A methionine on one strand of the target, an inhibitor I9 domain-containing protein from Ustilaginomycotina, lay where the first and second heavy-chain loops of an antibody Fv converged. The light chain reached a helix elsewhere on the site. All structures and outcomes here are computed predictions, untested by experiment.

Target sequence: MAEHKPYMVIFKDGTPQSAIEEQKTKVQQAGGTIKQTFDSSIMKGFAATLPDSFAQELTTASVGGKHEHIEYVEPDSEVKTV

Starting Fv: VH: EVQLVESGGGLVQPKGSLKLSCAASGFSFVKYGMNWVRQAPGKGLEWVARIEHAVLNYVTYYADSVKDRFTISRDDSQSMLYLQMNNLKTEDTAMYYCVRGVLGYWGQGTSVTVSS VL: DIQMTQSPASLSASVGETVTITCRASGNINNWLAWFQQKQGKSPQLLVYNANNLLDGVPSRFSGSGSGTQYSLKINSLQPEDFGSYYCQHTGSPLLTFGGGTKLEIK

In silico complex, binder last:
């Protein structure tokens, strides 16, 4: 998969910080780059550039609430710039 | 169970206004971007508008066909999505669906008829 | 902006037949494609995501395939409950883009 695109990775409520850091490490190991981390009372997650194949793997693992920690993965609405 | 329940549809005259609501339950509404999608009778699906969540600063997007006439908004404290429709035209006649996210769950729709 | 062209616009088939519906994107969408079924009077329901992943509970006679700009939904051994409309959707952008739809009529 040639292209890296921006994605949002959003976690379920109550996800421990260690699980979030583990997922960031997996993103980096897959060749992605963490762009921004957010940690508020209503939403924890990160924005990252990812290969499409890895983003799809995470989506497949998360659809229907199946992932222990990930709520969803979606394309980031931050404007594609080229 | 994820539920999206639309309301507020009805019969309205051209140039009139109508406000649609979507009540969300069974999921953390605040975490999701939300959409309106419509379907004219016997026609296909047409995306209408999207509003992002707080982390993306509630940014809104509109289809060209409704731009400057429709306003999407949300109330995170009540888990509500809204569509304010002004200057309605007969071509706005459609079933309007509330849709969560990109790979979405769909509500059952609320019907809008714009007719003299 | 990605445009989705869906074909055929309508299709008639008998129970037990296999049908294929296609969706073409105006540019590479890297398997970010979903298929929805809409029965008359109902809202669309997700069948397939990421081009070839079947949603839990969807009968195995449905399958998705394709890559790049060309994607297909195949329905093996068509059943009476399969009639209705089918839509593809590009899911690689937060702005939802739909194909024009295929009306599947059972002979």
């Amino acid at each position: 998969m040639a292209e890296h695109k921006p994605y949002m990775v959003i976690f379920k409520d109550g996800t421990p910080q260690s699980a979030i850091e583990e997922q960031k490490t997996k993103v980096q190991q897959a060749g992605g780059t963490i762009k921004q981390t957010f940690d508020s009372s209503i939403m924890k997650g990160f924005a990252a550039t990812l290969p499409d194949s890895f983003a799809q793997e995470l989506t497949t693992a998360s659809v229907g609430g199946k992932h222990e920690h990930i709520e969803y993965v979606e394309p980031d609405s931050e404007v594609k710039t080229v | 169970e994820v539920q999206l329940v639309e309301s507020g549809g009805g019969l309205v005259q051209p140039k009139g206004s109508l406000k649609l609501s979507c009540a969300a339950s069974g999921f953390s509404f605040v975490k999701y971007g939300m959409n309106w999608v419509r379907q004219a009778p016997g026609k296909g699906l047409e995306w209408v508008a999207r509003i992002e969540h707080a982390v993306l600063n509630y940014v809104t997007y509109y289809a060209d066909s409704v731009k400057d006439r429709f306003t999407i908004s949300r109330d995170d404290s009540q888990s509500m999505l809204y569509l304010q429709m002004n200057n309605l035209k007969t071509e706005d006649t459609a079933m309007y669906y509330c849709v969560r996210g990109v790979l979405g769950y769909w509500g059952q729709g609320t019907s809008v008829t714009v007719s003299s | 902006d990605i445009q989705m062209t869906q074909s055929p616009a309508s299709l008639s088939a008998s129970v037990g037949e296999t049908v294929t519906i296609t969706c073409r994107a105006s540019g590479n969408i890297n398997n970010w494609l979903a298929w929805f079924q809409q029965k008359q009077g109902k809202s669309p329901q997700l069948l397939v995501y990421n081009a070839n992943n079947l949603l839990d509970g969807v009968p195995s006679r449905f399958s998705g395939s394709g890559s790049g700009t060309q994607y297909s939904l195949k329905i093996n051994s068509l059943q009476p409950e399969d009639f209705g409309s089918y839509y593809c959707q590009h899911t690689g952008s937060p702005l939802l883009t739909f194909g024009g739809g295929t009306k599947l009529e059972i002979k």

Numbering runs sequentially along each chain and follows no antibody scheme. At the start, that methionine, Met43, touched heavy-chain Lys31, His53 and Val55. Heavy-chain Arg50 paired with target Glu74, and light-chain Trp32 lay against target Tyr7, Ala55 and Gln56. Each round was compared with the parent sequence, the best design so far, and only substitutions from a round that improved on it were kept.

Round 1 made heavy-chain Y32N and L56F. In this variant, predicted recognition of the target was poorer. Heavy-chain Tyr32 had rested against target Glu71 and Tyr72 and hydrogen-bonded to the glutamate, whereas asparagine only grazed Tyr72. The phenylalanine kept leucine's contact with target Met8 and added Asp76 and Ser77, which apparently did not repay the loss of the other ring.

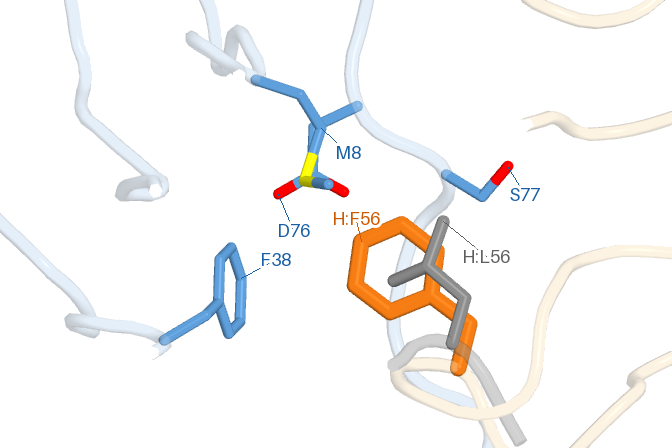
Heavy-chain L56F is shown with the old side chain gray, the new one orange, and target Met8, Phe38, Asp76 and Ser77 blue. The close-ups each come from a single predicted structure, whose polar contacts are dashed; the discussion ignores those that don't recur across predictions.

Round 2 paired heavy-chain K31I with light-chain G92W. Were these adopted, the target was expected to be held more weakly. Isoleucine stayed against target Ile10 and Met43 but lacked lysine's salt bridge to Asp13 and hydrogen bond to the Phe11 backbone. The tryptophan reached target Lys5. Losing polar bonds is a plausible cause, though the added bulk may also have mattered.

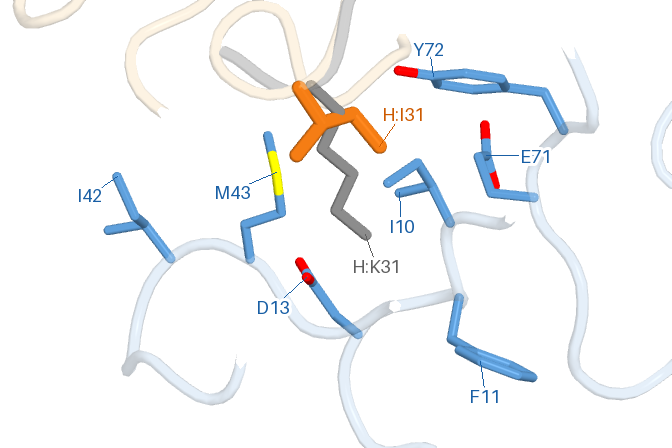
Heavy-chain K31I is shown with target Ile10, Phe11, Asp13 and Met43.

Round 3 introduced light-chain W32L and S93W. Against the target, the variant was predicted to perform worse than the parent sequence. Light-chain Trp32 had hydrogen-bonded to target Tyr7 and covered Ala55 and Gln56 on the helix. Leucine, smaller and without a side-chain donor, hardly reached this surface. The new tryptophan met target Ser77, seemingly a poor exchange.

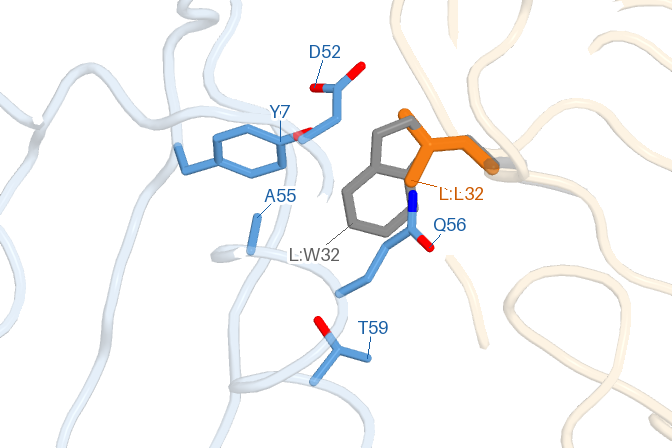
Light-chain W32L is shown with target Tyr7, Asp52, Ala55 and Gln56.

Round 4 made heavy-chain Y32F and light-chain P94R. Predicted recognition was better, and both entered the parent sequence. Phenylalanine gave up the hydrogen bond to target Glu71 but kept its ring against Glu71 and Tyr72. Where proline had simply touched target Pro75 and Ser77, arginine hydrogen-bonded to their backbones and extended to Val79. Those bonds may explain the gain, although neither substitution was tested alone.

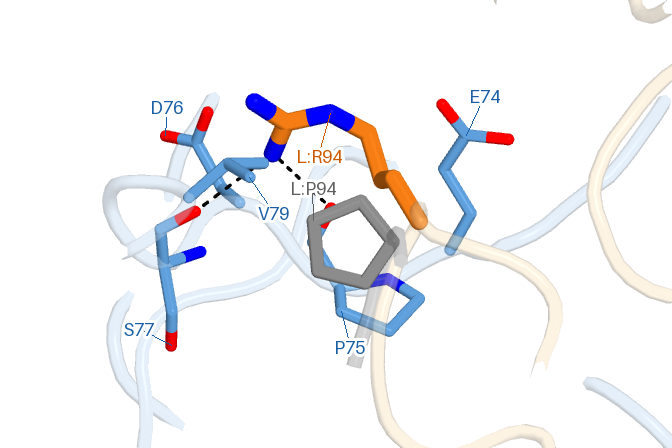
Light-chain P94R is shown with target Pro75, Ser77 and Val79.

Round 5 combined heavy-chain K31S with light-chain N50Y and S93Y. With these, the modelled hold on the target was far weaker. Serine kept only a backbone bond to target Tyr72, losing lysine's links to Phe11, Asp13, Met43 and Glu71. Light-chain Tyr50 lost asparagine's hydrogen bonds to target Gln56 and Thr60, while light-chain Tyr93 touched target Val79. Stripping polar contacts from both chains probably explains the size of the drop.

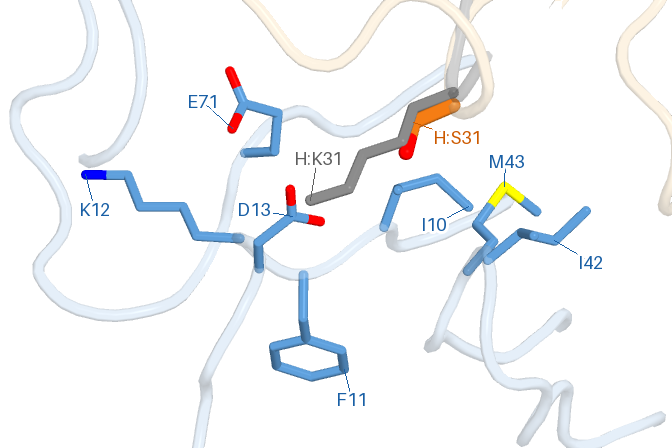
Heavy-chain K31S is shown with target Phe11, Asp13, Met43 and Glu71.

Round 6 tried light-chain S93T and R94P. The variant was computed to perform worse than the parent sequence. Threonine, like serine, only brushed target Pro75. Restoring proline removed arginine's bonds to the target backbone and left contact with Ser77 alone, making that substitution the likelier cause.

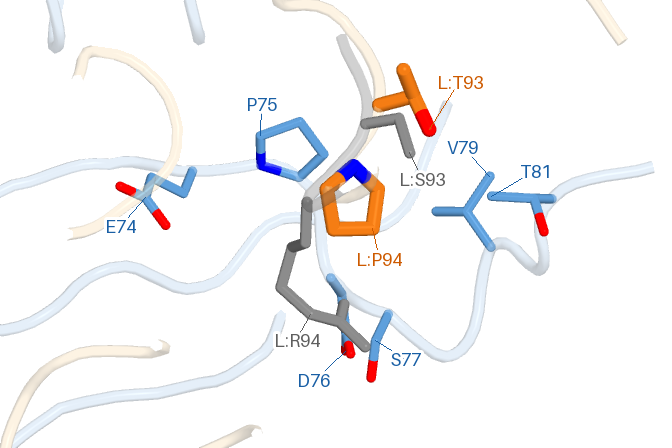
Light-chain R94P and S93T are shown with target Pro75, Ser77 and Val79.

Round 7 made heavy-chain F32L and light-chain N30G. Predicted recognition was far poorer. Leucine still met target Tyr72 but no longer Glu71. Glycine preserved a backbone bond to target Gln56 but had no side chain to replace asparagine's hydrogen bond to Asp52. Either loss could have contributed, as could glycine's greater flexibility.

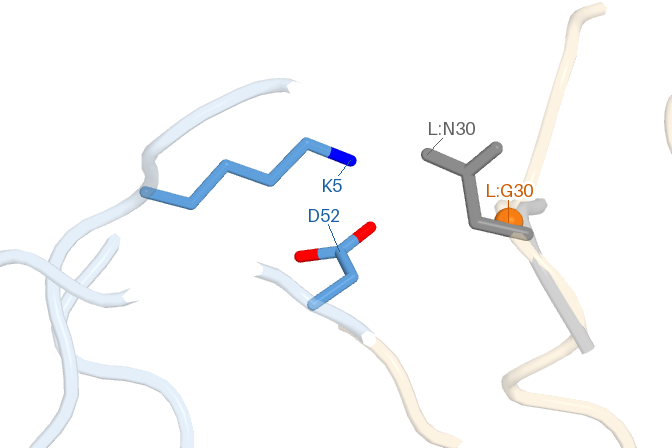
Light-chain N30G is shown with target Lys5 and Asp52.

Round 8 brought heavy-chain V30I together with light-chain N28F and Y49V. The target was expected to be held more tightly, and all three were carried forward. Isoleucine settled against target Ile42, which the shorter valine only skimmed in the parent sequence. Light-chain Val49 kept tyrosine's contact with target Val63, while light-chain Asn53 took over at target Thr60. Light-chain position 28 made no steady contact before or after. A closer hydrophobic fit is a reasonable reading, but the credit cannot be divided.

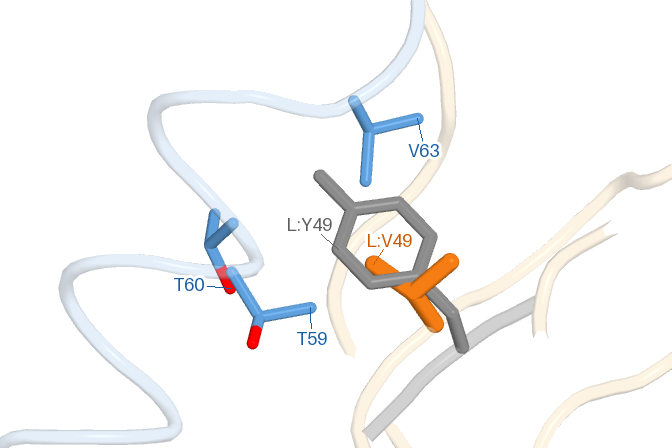
Light-chain Y49V is shown with target Thr59, Thr60 and Val63.

Round 9 introduced light-chain N53G and R94W. The variant was predicted to perform far worse than the parent sequence. Glycine abandoned target Thr60. Tryptophan lay against target Ser77 without arginine's backbone bonds, and heavy-chain Tyr61 and light-chain Leu95 both lost target Val79. The rigid ring may have disturbed its neighbors' fit.

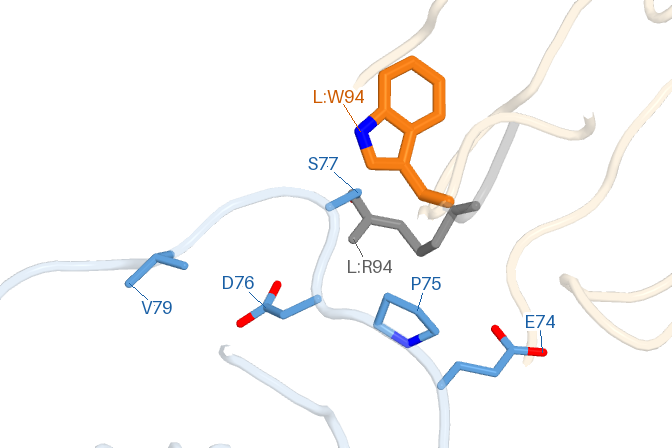
Light-chain R94W is shown with target Pro75, Ser77 and Val79.

Round 10 made heavy-chain I30R and K31Q. Predicted recognition was intact but no better, so the parent sequence stood. Glutamine lost lysine's salt bridges yet hydrogen-bonded to target Asp13 and the Phe11 backbone. Arginine kept contact with target Ile42 and formed its own salt bridge to Asp13, suggesting that a neighbor can take over the charge.

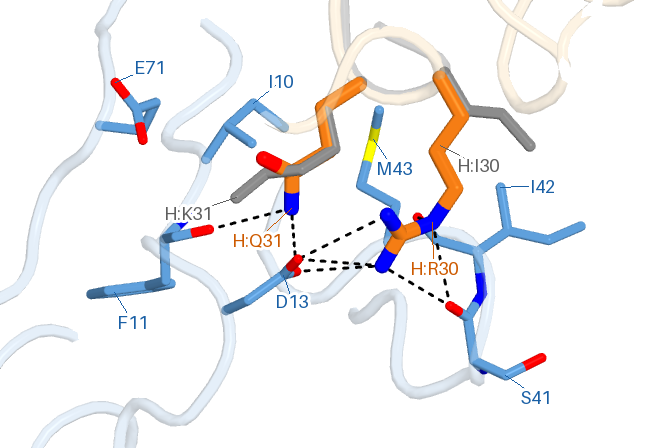
Heavy-chain K31Q and I30R are shown with target Phe11, Asp13, Ser41 and Ile42.

Round 11 repeated heavy-chain F32L and light-chain N30G on the newer parent sequence. The modelled hold was again far weaker. The ring's contact with target Glu71 and the asparagine's bond to target Asp52 disappeared as before, so the intervening gains apparently offered no protection against this pair.

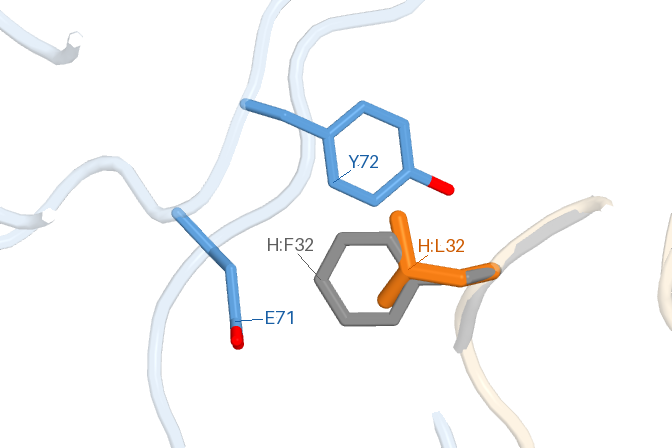
Heavy-chain F32L is shown with target Glu71 and Tyr72.

Round 12 combined heavy-chain F32Y with light-chain N50A and S93G. The variant's computed performance fell below that of the parent sequence. Tyrosine regained its hydrogen bond to target Glu71, but heavy-chain Lys31 lost its salt bridge there. Alanine could not reproduce asparagine's bonds to target Gln56 and Thr60, and glycine, like serine, scarcely met the target. The restored bond seems to have been outweighed.

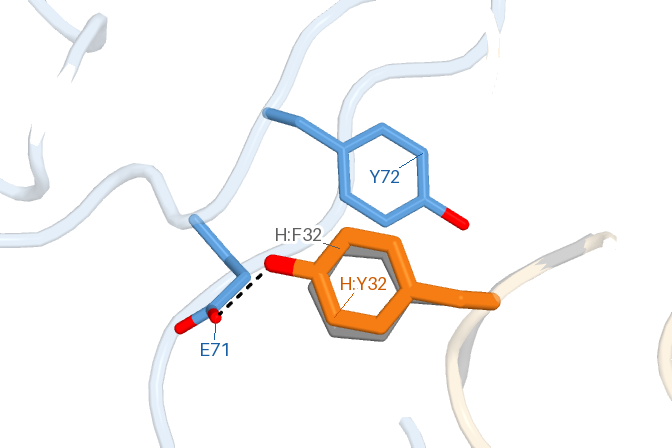
Heavy-chain F32Y is shown with target Glu71 and Tyr72.

Round 13 paired heavy-chain I30L with light-chain G92M. Predicted recognition was essentially unchanged, and neither was kept. Leucine covered target Ile42 as isoleucine had, and methionine only grazed target Lys5 and Pro75. The hydrophobic contact appeared to tolerate either branching pattern.

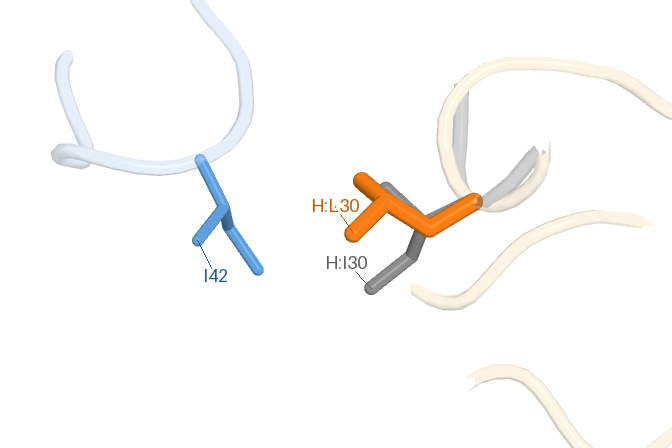
Heavy-chain I30L is shown with target Ile42.

Round 14 tried light-chain N50G and N53D. Were these adopted, the target was expected to be held more weakly. Aspartate maintained asparagine's contact with target Thr60, but glycine forfeited the hydrogen bonds to Thr60 and the Gln56 backbone. This again pointed to the amide of light-chain Asn50, although the new negative charge might have contributed.

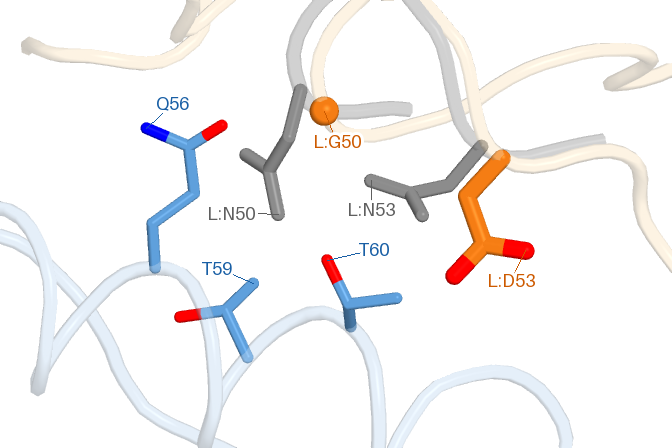
Light-chain N50G and N53D are shown with target Gln56, Thr59 and Thr60.

Round 15 made light-chain N31F and G92Y. The variant was predicted to perform worse than the parent sequence. Phenylalanine, like asparagine, only brushed target Gln56, while tyrosine gained hydrogen bonds to target Glu3 and Lys5. With no contact lost, the interface does not explain the decline.

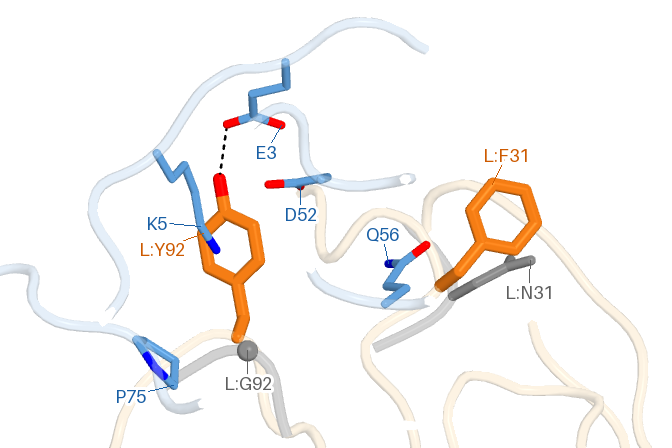
Light-chain G92Y and N31F are shown with target Glu3, Lys5 and Gln56.

Round 16 joined heavy-chain H53L to light-chain W32S. Predicted recognition was far poorer. Leucine stayed on target Met43 but lost histidine's hydrogen bond to Tyr72. Serine bonded to target Gln56 but surrendered tryptophan's bonds to Tyr7 and Asp52 and its broad coverage of the helix, probably the greater loss.

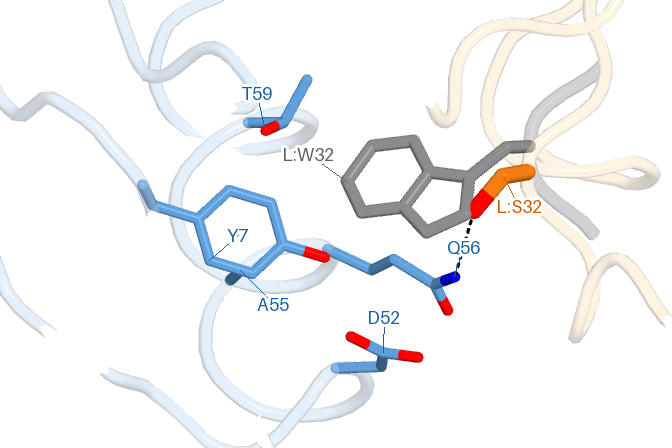
Light-chain W32S is shown with target Tyr7, Asp52, Ala55 and Gln56.

Round 17 introduced heavy-chain S28T and L56R. The modelled hold on the target was tighter, and both joined the parent sequence. Threonine hydrogen-bonded to target Asp13, which serine had hardly reached. Arginine retained leucine's contact with target Met8 while adding salt bridges to Glu74 and Asp76 and a bond to the Pro75 backbone. Its aliphatic stem and charged tip seem suited to a hydrophobic spot bordered by acids, though threonine may share the credit.

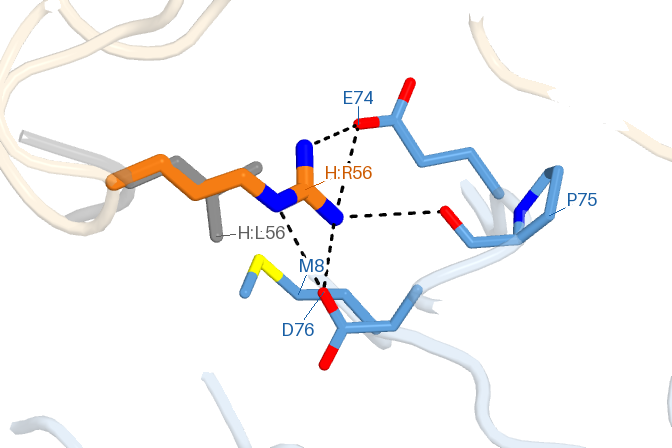
Heavy-chain L56R is shown with target Met8, Glu74, Pro75 and Asp76.

Round 18 made light-chain S93T and R94V. The variant was computed to perform on par with the parent sequence, which was retained. Threonine still only brushed target Pro75. Valine touched target Pro75 and Ser77 but lacked arginine's backbone bonds and salt bridge to Asp76. Meanwhile, heavy-chain Glu52 escaped the like charge of target Glu74 and bonded to Ser77, which may have compensated.

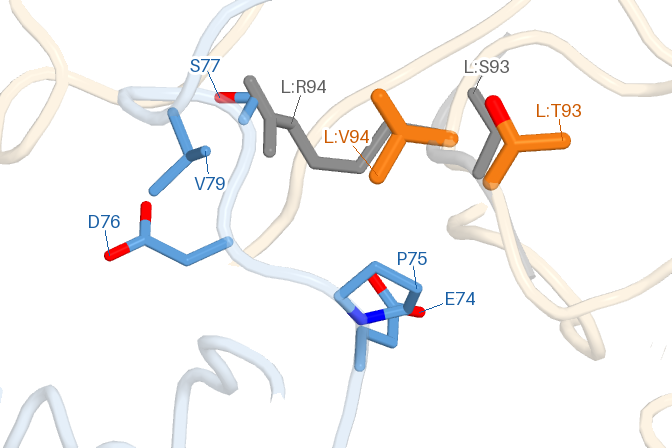
Light-chain R94V and S93T are shown with target Glu74, Pro75, Asp76 and Ser77.

The best design was that of round 17, predicted to be far better than the start. It carried heavy-chain S28T, V30I, Y32F and L56R with light-chain N28F, Y49V and P94R.

Final Fv: VH: EVQLVESGGGLVQPKGSLKLSCAASGFTFIKFGMNWVRQAPGKGLEWVARIEHAVRNYVTYYADSVKDRFTISRDDSQSMLYLQMNNLKTEDTAMYYCVRGVLGYWGQGTSVTVSS VL: DIQMTQSPASLSASVGETVTITCRASGFINNWLAWFQQKQGKSPQLLVVNANNLLDGVPSRFSGSGSGTQYSLKINSLQPEDFGSYYCQHTGSRLLTFGGGTKLEIK

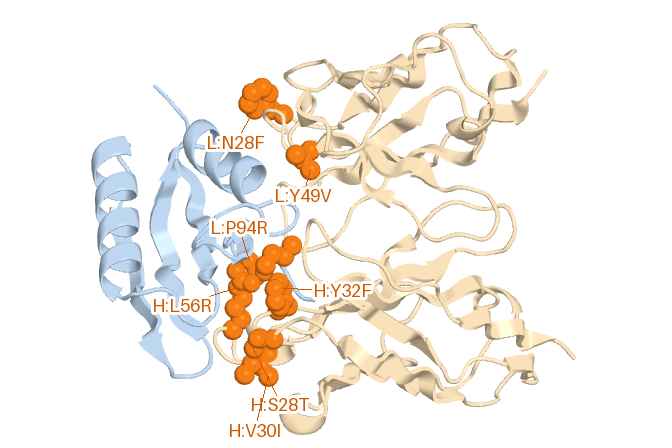
The final complex is shown with the target pale blue, the binder pale orange, and side chains that differ from the start as orange spheres.

On the heavy chain, the predictions favored isoleucine or leucine at 30 against target Ile42, and an aromatic ring at 32 against target Glu71 and Tyr72. They favored a long hydrogen-bond donor at 31 for target Phe11 and Asp13, with a positive charge there or at 30. Threonine at 28 also suited target Asp13, and arginine at 56 suited target Met8, Glu74 and Asp76.

On the light chain, they favored Trp32, Asn30 and Asn50 against target Tyr7 and the helix from Asp52 to Thr60. At 94, arginine suited the target stretch from Glu74 to Val79, although valine matched it in one setting.

Designs were predicted to suffer when they shrank the ring at position 32 of either chain, replaced those two asparagines, or put isoleucine or serine at heavy-chain 31. The same held for proline or tryptophan at light-chain 94 and aromatic residues at light-chain 92. Because substitutions always came in groups, each preference remains an inference.